Substitutions in a nanobody against an Acidobacteriota PIN domain nuclease

The target is a PIN domain nuclease from an Acidobacteriota bacterium, possibly one domain of a larger protein.

Target sequence: MKYLLDTSVFLWGVAAEERLNVMAQEVLTAASSELYLSVAGTWEIAIKFALGSLPLPKAPSEYIPYAQRLWSIQTLNITQEHALRAGELPAHHRDPFDRMIIAQALSERMTLLTADRVLQKYKVNLIYCGK

Starting nanobody, numbered sequentially along the chain: QVQLVESGGGLVQPGGSLRLSCAASGIDISKHIVGWYRQAPGKQRELVARSLRKYRTVYADSVKGRFTISRDNDKSTVYLQMNSLKPEDTAVYYCNIVLIDYEPFAFKDSWGQGTQVTVSS

Computed backbone of the complex, before any changes:
């Protein structure tokens, strides 16, 4: 089954799994799971690191590819279709990165993993990963 | 202080089997990523198999269906069962454990010294 990780689930899943609930931990470790990180998540991490609001031990250009390789997490690129769909989403959530990730999950028929309860308002297959 | 010691290598005929062991000291392997890499003469070290926590495993395409990674957490030991061995599998095999540091999101690799596997008639 294909899963799209939002930014926080990616960061915690690769380095702080105990901050995620049991369901999230089971999905992240299941043999049948195909895990994806959107480049929207990559972009958000890069911005937060540059602003000093996300401490990482290495620059995102080194950290993210290494973590993806280590955990076998694939990259999901952004297409024009994804971008157009993100603009058409209902206004439940304002964060452009989360709106892009939701649009991608819908377009690519992936289950979204998120710790943000607001995203449950969207008509997307979703697993809540927060405690 | 993490120390990894590989064993079980040797000379085997094509089609044969070997089981490599990696004894880990100074660490609880159940909570970490473990793997096997190999390096043939004149080539770069390449991933053979990786065991993420619980059920998730990754294999190189060249070994899928022939090799199986496993672990015995009580003995802090990682295994590689190698079946249907081919001359192309000849290499030094290295055990790897990745330590995950939750603060500040750090990863740290530990490597063994390697064990030679030679597949030849």

The structures and binding effects described here are computed estimates, not measurements.

Variant 1. In terms of binding the target, Ile33→Val, Tyr55→Asp, Tyr102→Ser and Phe105→Leu presumably make the binder superior to the starting design. In CDR3, Tyr102 has no stable contact, whereas Ser102 rests against target Ala16 and hydrogen-bonds to Glu18 and, through the backbone, Arg19. Leu105 gives up the phenylalanine's packing against target Leu11, Leu56 and Tyr63 but keeps Ala15 and a backbone hydrogen bond to Tyr63. Val33 in CDR1 still meets target Leu70 and Trp71, and Asp55 in CDR2 settles against target Ala31. The serine's polar contacts are a plausible source of the gain, though no substitution is isolated. This becomes the working design.

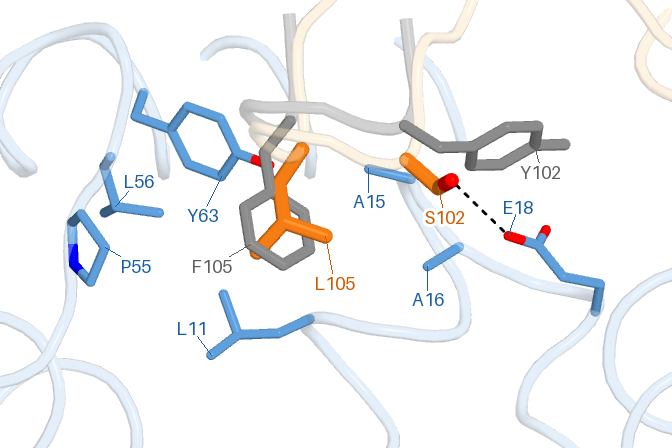
Phe105→Leu and Tyr102→Ser near target Ala15, Glu18 and Tyr63, with old side chains in gray, new ones in orange and target residues in blue. Only one of the repeated predictions is pictured each time, with dashes for its possible hydrogen bonds; the discussion ignores those that don't recur across predictions.

Variant 2. Arg53→Glu with Leu105→Asp is likely a large setback. The model cannot place this variant reliably, so only the earlier contacts offer clues. Arg53 in CDR2 forms a salt bridge with target Glu17, which a glutamate would be expected to repel, and Asp105 would bring a charge to the nonpolar surface at target Ala15. Either could be responsible, and neither is kept.

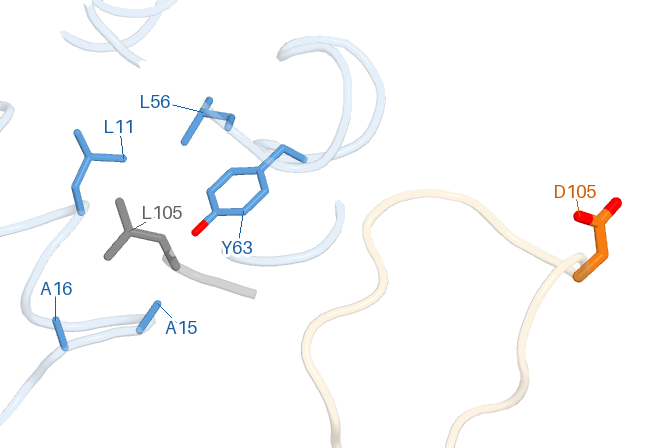
Leu105→Asp, laid onto the earlier design's pose, near target Leu11, Ala15 and Tyr63.

Variant 3. With Arg56→Asn, Val58→Ala, Ser102→Asn and Leu105→Ile, the variant is predicted to bind far less strongly than the working design. Its position on the target is uncertain. Arg56 in CDR2 ordinarily lies along target Thr29, Ala30 and Leu35 and hydrogen-bonds to the backbone of Leu28, Trp71 and Ser72. Asparagine is probably too short to span that network, although the other substitutions may share the blame. The working design stands.

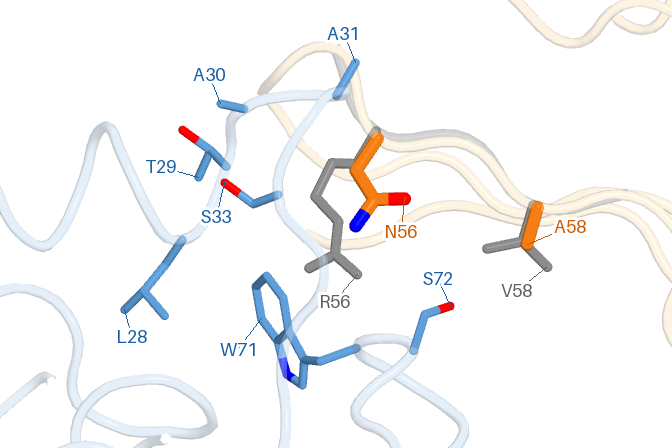
Arg56→Asn and Val58→Ala, laid onto the earlier design's pose, near target Thr29, Trp71 and Ser72.

Variant 4. Lys108→Arg and Asp109→Glu, both in CDR3, presumably make the binder superior to the working design. Neither residue at 108 makes a lasting contact with the target. Glu109 preserves the aspartate's hydrogen bond to target Tyr66 and also lies against that residue, so the extra methylene may give a more comfortable reach. Both substitutions are carried forward.

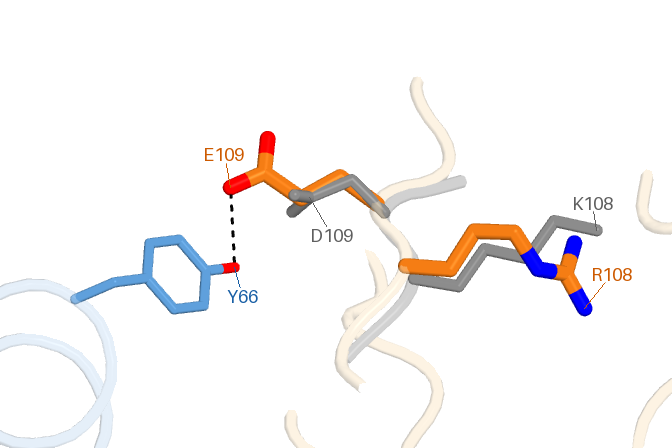
Asp109→Glu and Lys108→Arg, with target Tyr66.

Variant 5. Pro104→Thr is likely an improvement. The proline, in CDR3, only grazes target Pro55 and Pro57, and the threonine only grazes Pro57. Elsewhere, binder Arg56 loses its hydrogen bond to the backbone of target Leu28. The contacts do not explain the gain, but it belongs to this one substitution, and Thr104 joins the working design.

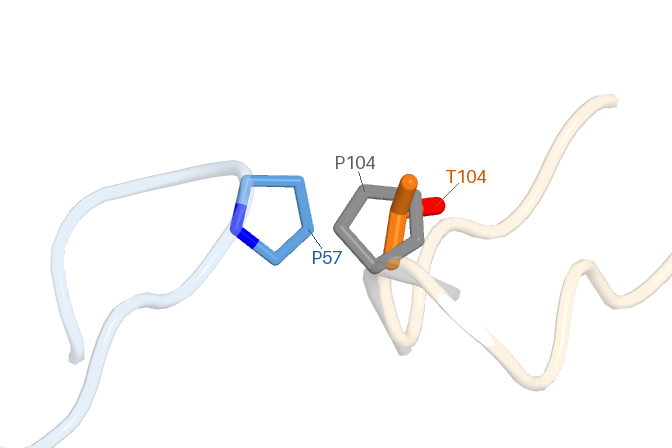
Pro104→Thr beside target Pro57.

Variant 6. The variant carrying Leu52→Pro and Asp55→Ser is expected to bind about as strongly as the working design. In CDR2, proline takes over the leucine's contact with target Trp71. Where Asp55 by now only brushes target Thr29 and Ala31, Ser55 hydrogen-bonds to the Thr29 backbone and sits against Ala31. Binder Arg56 trades a main-chain hydrogen bond with target Thr29 for a bond to the Ser33 backbone. These exchanges appear to balance, and the working design is unchanged.

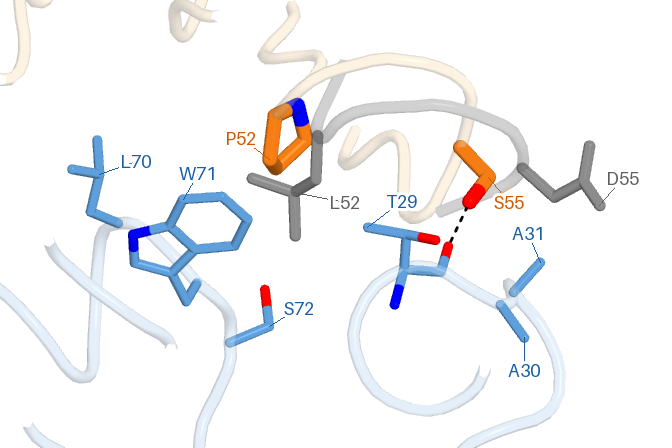
Asp55→Ser and Leu52→Pro near target Thr29, Ala31 and Trp71.

Variant 7. For target binding, Arg53→Gly, Arg56→Glu, Asp101→Glu and Ser102→Gly presumably leave the binder far inferior to the working design. No dependable complex emerges. Gly53 cannot form the salt bridge to target Glu17, Glu56 cannot donate side-chain hydrogen bonds to backbone carbonyls as arginine does, and Gly102 has no hydroxyl to offer target Glu18. Asp101 has little contact to lose. With several polar anchors removed together, the cause cannot be narrowed down, and the variant is dropped.

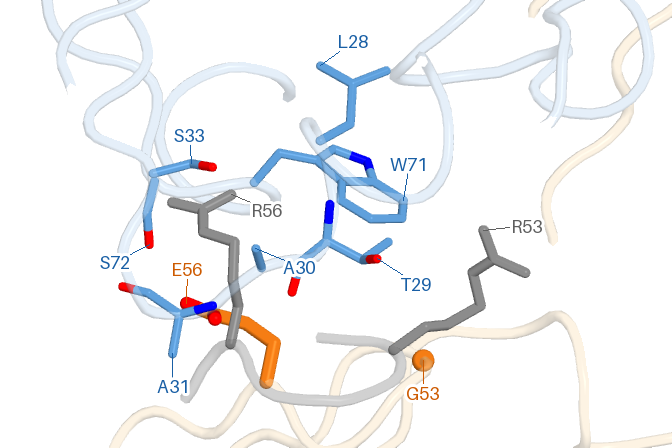
Arg56→Glu and Arg53→Gly, with target Thr29, Ser33, Trp71 and Ser72.

Variant 8. The combination of Leu52→Pro, Lys54→Gly and Val58→Ile in CDR2 is likely an improvement. Ile58 makes firm contact with target Ser72, which the shorter valine hardly reaches. Pro52 keeps the contact with target Trp71, and position 54 stays marginal beside target Thr29. Binder Arg56 gains a hydrogen bond to the target Ser33 backbone while leaving Ala30, and binder Val33 withdraws from target Leu70 and Trp71. Since Pro52 also appears in the level result of variant 6, Ile58 or Gly54 may matter more, though neither is tested alone here. All three are adopted.

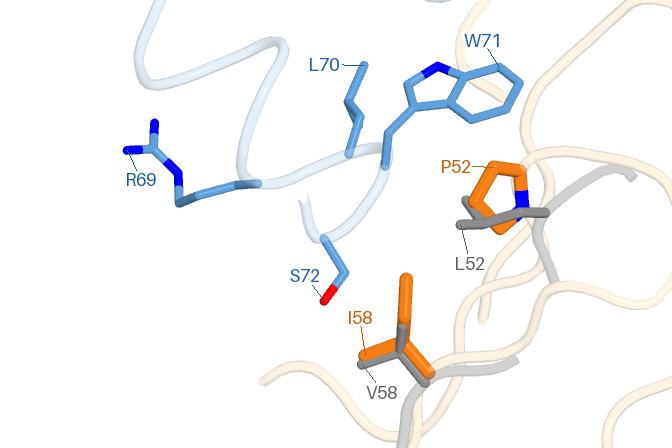
Leu52→Pro and Val58→Ile near target Leu70, Trp71 and Ser72.

Variant 9. The Ile58→Tyr variant is predicted to bind less strongly than the working design. Tyrosine keeps only a glancing contact with target Ser72, and a new contact between binder Asp55 and target Ala31 does not compensate. This suggests that a branched aliphatic side chain fits here better than a long, flat ring. Ile58 stays.

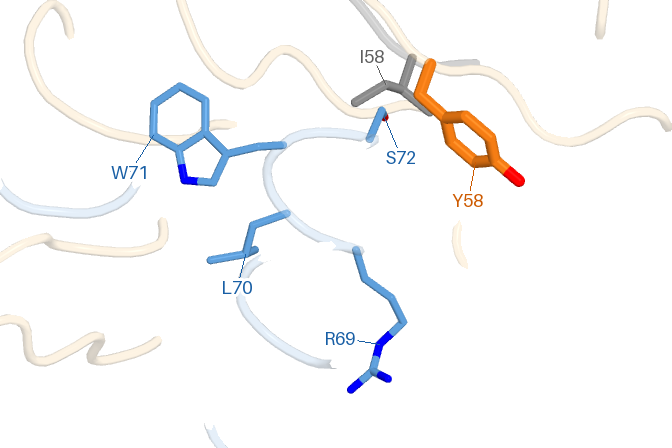
Ile58→Tyr near target Trp71 and Ser72.

Variant 10. Ser102→Trp and Phe107→Tyr presumably make the binder much inferior to the working design. Trp102 spreads over target Ala15, Ala16 and Glu17 but forfeits the hydrogen bonds to Glu18 and Arg19. Phe107, in CDR3, nestles among target Val14, Ala15, Tyr63, Tyr66, Ala67 and Leu70. Tyrosine loses the packing against Val14 and Ala15, instead hydrogen-bonding to the Val14 backbone and to Trp71. Those bonds may not repay the cost of burying a hydroxyl in a hydrophobic pocket, or the loss of the serine may dominate. Neither substitution is retained.

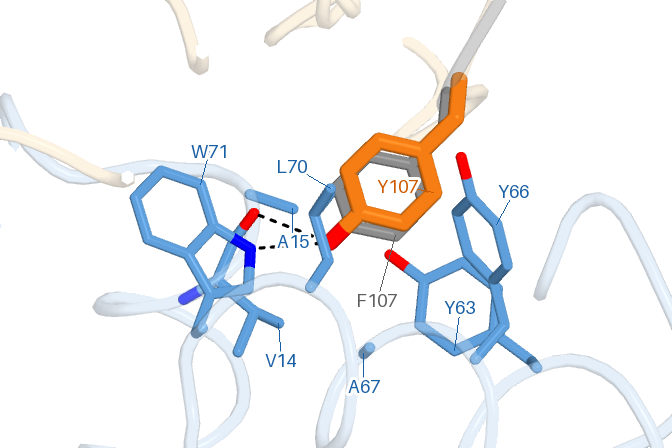
Phe107→Tyr among target Val14, Ala15, Tyr63, Tyr66, Ala67, Leu70 and Trp71.

Variant 11. Together, Val98→Ile, Leu105→Arg and Glu109→Tyr in CDR3 are likely a major setback. The prediction settles on no clear binding mode. Arg105 would put a charge by target Ala15, as Asp105 would in variant 2, while Tyr109 removes the carboxylate that bonds to target Tyr66, and Ile98 adds bulk against target Leu70. Any of these could contribute, and the working design is left as it is.

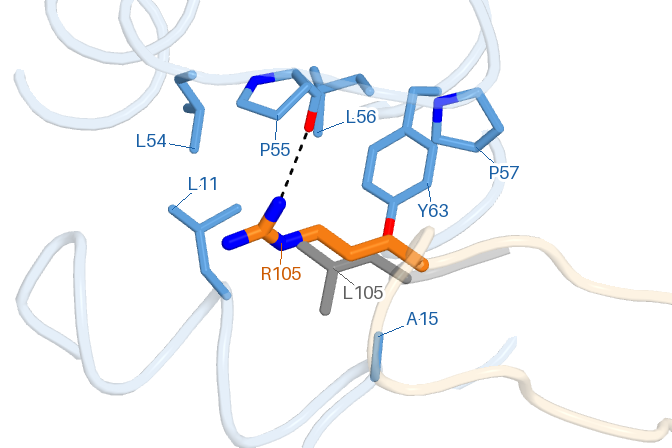
Leu105→Arg near target Leu11, Ala15, Leu56 and Tyr63.

Variant 12. With Arg56→Trp, Ile58→Trp, Ser102→Gly and Phe107→Ser, computed binding is far weaker than for the working design. The complex is too uncertain to read. Trp56 is unlikely to reproduce the arginine's bonds to the backbone of target Ser33, Trp71 and Ser72, and Trp58 puts a ring where tyrosine already fares poorly. Ser107 would leave the hydrophobic pocket largely empty, and Gly102 again removes the hydroxyl. The variant is set aside.

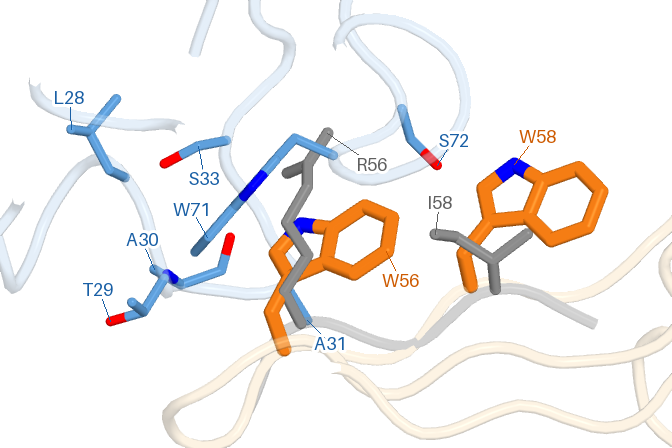
Arg56→Trp and Ile58→Trp near target Thr29, Ser33, Trp71 and Ser72.

Variant 13. Pro52→Phe, Gly54→Leu and Asp55→Ser presumably make the binder far inferior to the working design at binding the target. Phe52 reaches target Leu70 as well as Trp71, but Leu54 finds no steady partner. Ser55 lacks the main-chain hydrogen bond that Asp55 now makes with target Thr29, and binder Arg56 loses its bond to the target Ser33 backbone. Replacing both proline and glycine may reshape the CDR2 turn, costing more than the added packing returns. None is carried forward.

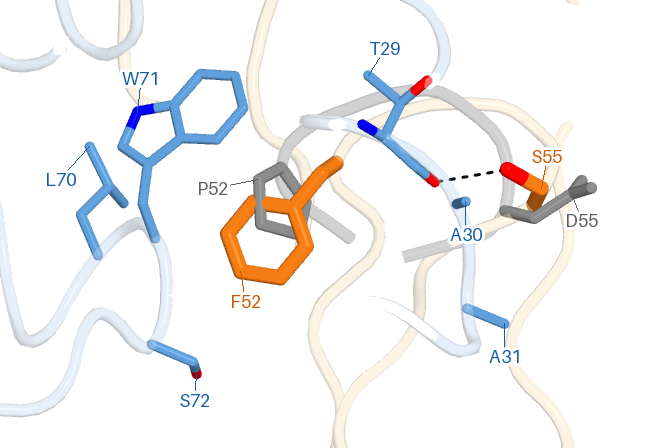
Pro52→Phe and Asp55→Ser near target Thr29, Leu70 and Trp71.

Variant 14. The set Pro52→Glu, Arg53→Lys, Gly54→Glu and Asp55→Asn is likely a large setback. Lys53 preserves the salt bridge to target Glu17, Glu52 adds a hydrogen bond to target Ser72, and Glu54 remains peripheral. However, binder positions 55 and 56 both lose their main-chain bonds to target Thr29. Binder Arg56 also leaves target Leu35, despite a new bond to the Ala30 backbone, and binder Arg50 no longer lies against target Leu70. A shifted CDR2 is again a reasonable explanation, and the working design holds.

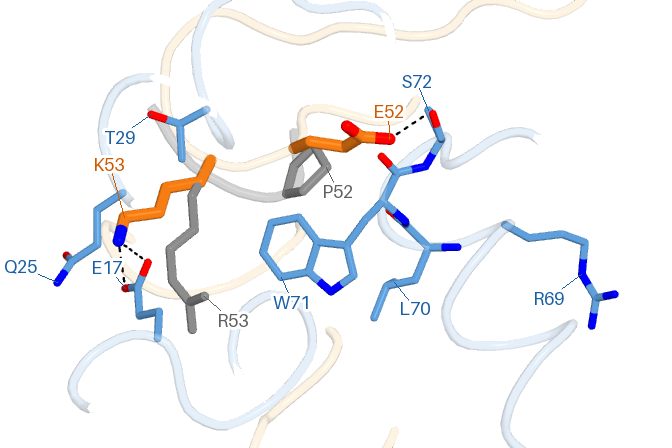
Arg53→Lys and Pro52→Glu near target Glu17, Thr29, Trp71 and Ser72.

Variant 15. The Val33→Leu, Gly54→Asp and Asp55→Glu variant is expected to bind less strongly than the working design. Leu33 restores CDR1 contact with target Leu70 and Trp71, but Asp54 has no stable contact, and Glu55 rests on target Ala31 without the main-chain bond to Thr29. As in variants 13 and 14, losing that bond and Gly54 accompanies a poorer prediction, although their effects cannot be separated. The variant is not adopted.

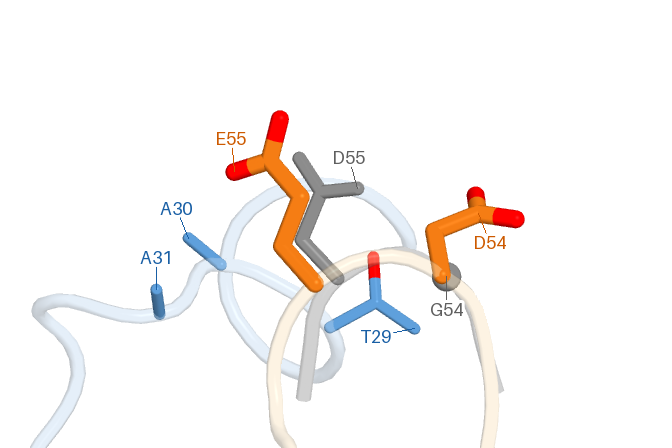
Asp55→Glu and Gly54→Asp near target Thr29, Ala30 and Ala31.

The best design overall is variant 8, which includes the substitutions of variants 1, 4 and 5. It is predicted to bind far better than the starting nanobody, with a confidently modelled interface.

Final sequence: QVQLVESGGGLVQPGGSLRLSCAASGIDISKHVVGWYRQAPGKQRELVARSPRGDRTIYADSVKGRFTISRDNDKSTVYLQMNSLKPEDTAVYYCNIVLIDSETLAFRESWGQGTQVTVSS

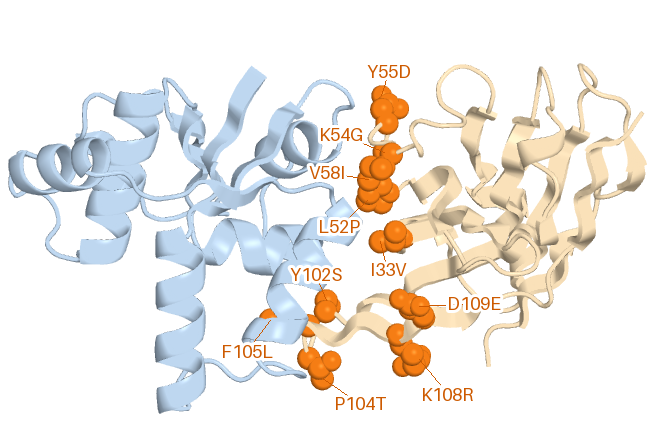
The final complex, with the target in pale blue, the binder in pale orange and side chains that differ from the start as orange spheres.

The predictions favor a binder that covers the target's hydrophobic helical surface with CDR3. Phe107 fills the pocket between target Val14, Tyr63, Tyr66 and Leu70, supported by nonpolar Val98 on Leu70, Ile100 and Leu105 on Ala15, and Ala106 on Pro57. At the edges, they favor a small polar Ser102 for target Glu18 and Arg19, Glu109 for target Tyr66, and threonine over proline at 104.

In CDR2, the favored designs keep Arg50 bonded to the target Arg69 backbone, Arg53 paired with target Glu17, and Arg56 bonded to the backbone of target Ser33, Trp71 and Ser72. The Pro52, Gly54 and Asp55 turn holds main chain against target Thr29, and aliphatic Ile58 meets target Ser72.

The clearest thing to avoid is tyrosine at 58. Evidence from combined substitutions also argues against replacing Arg53 or Arg56, putting a charge at 105 or a hydroxyl at 107, exchanging Ser102, and rebuilding the CDR2 turn, even where the change adds contacts.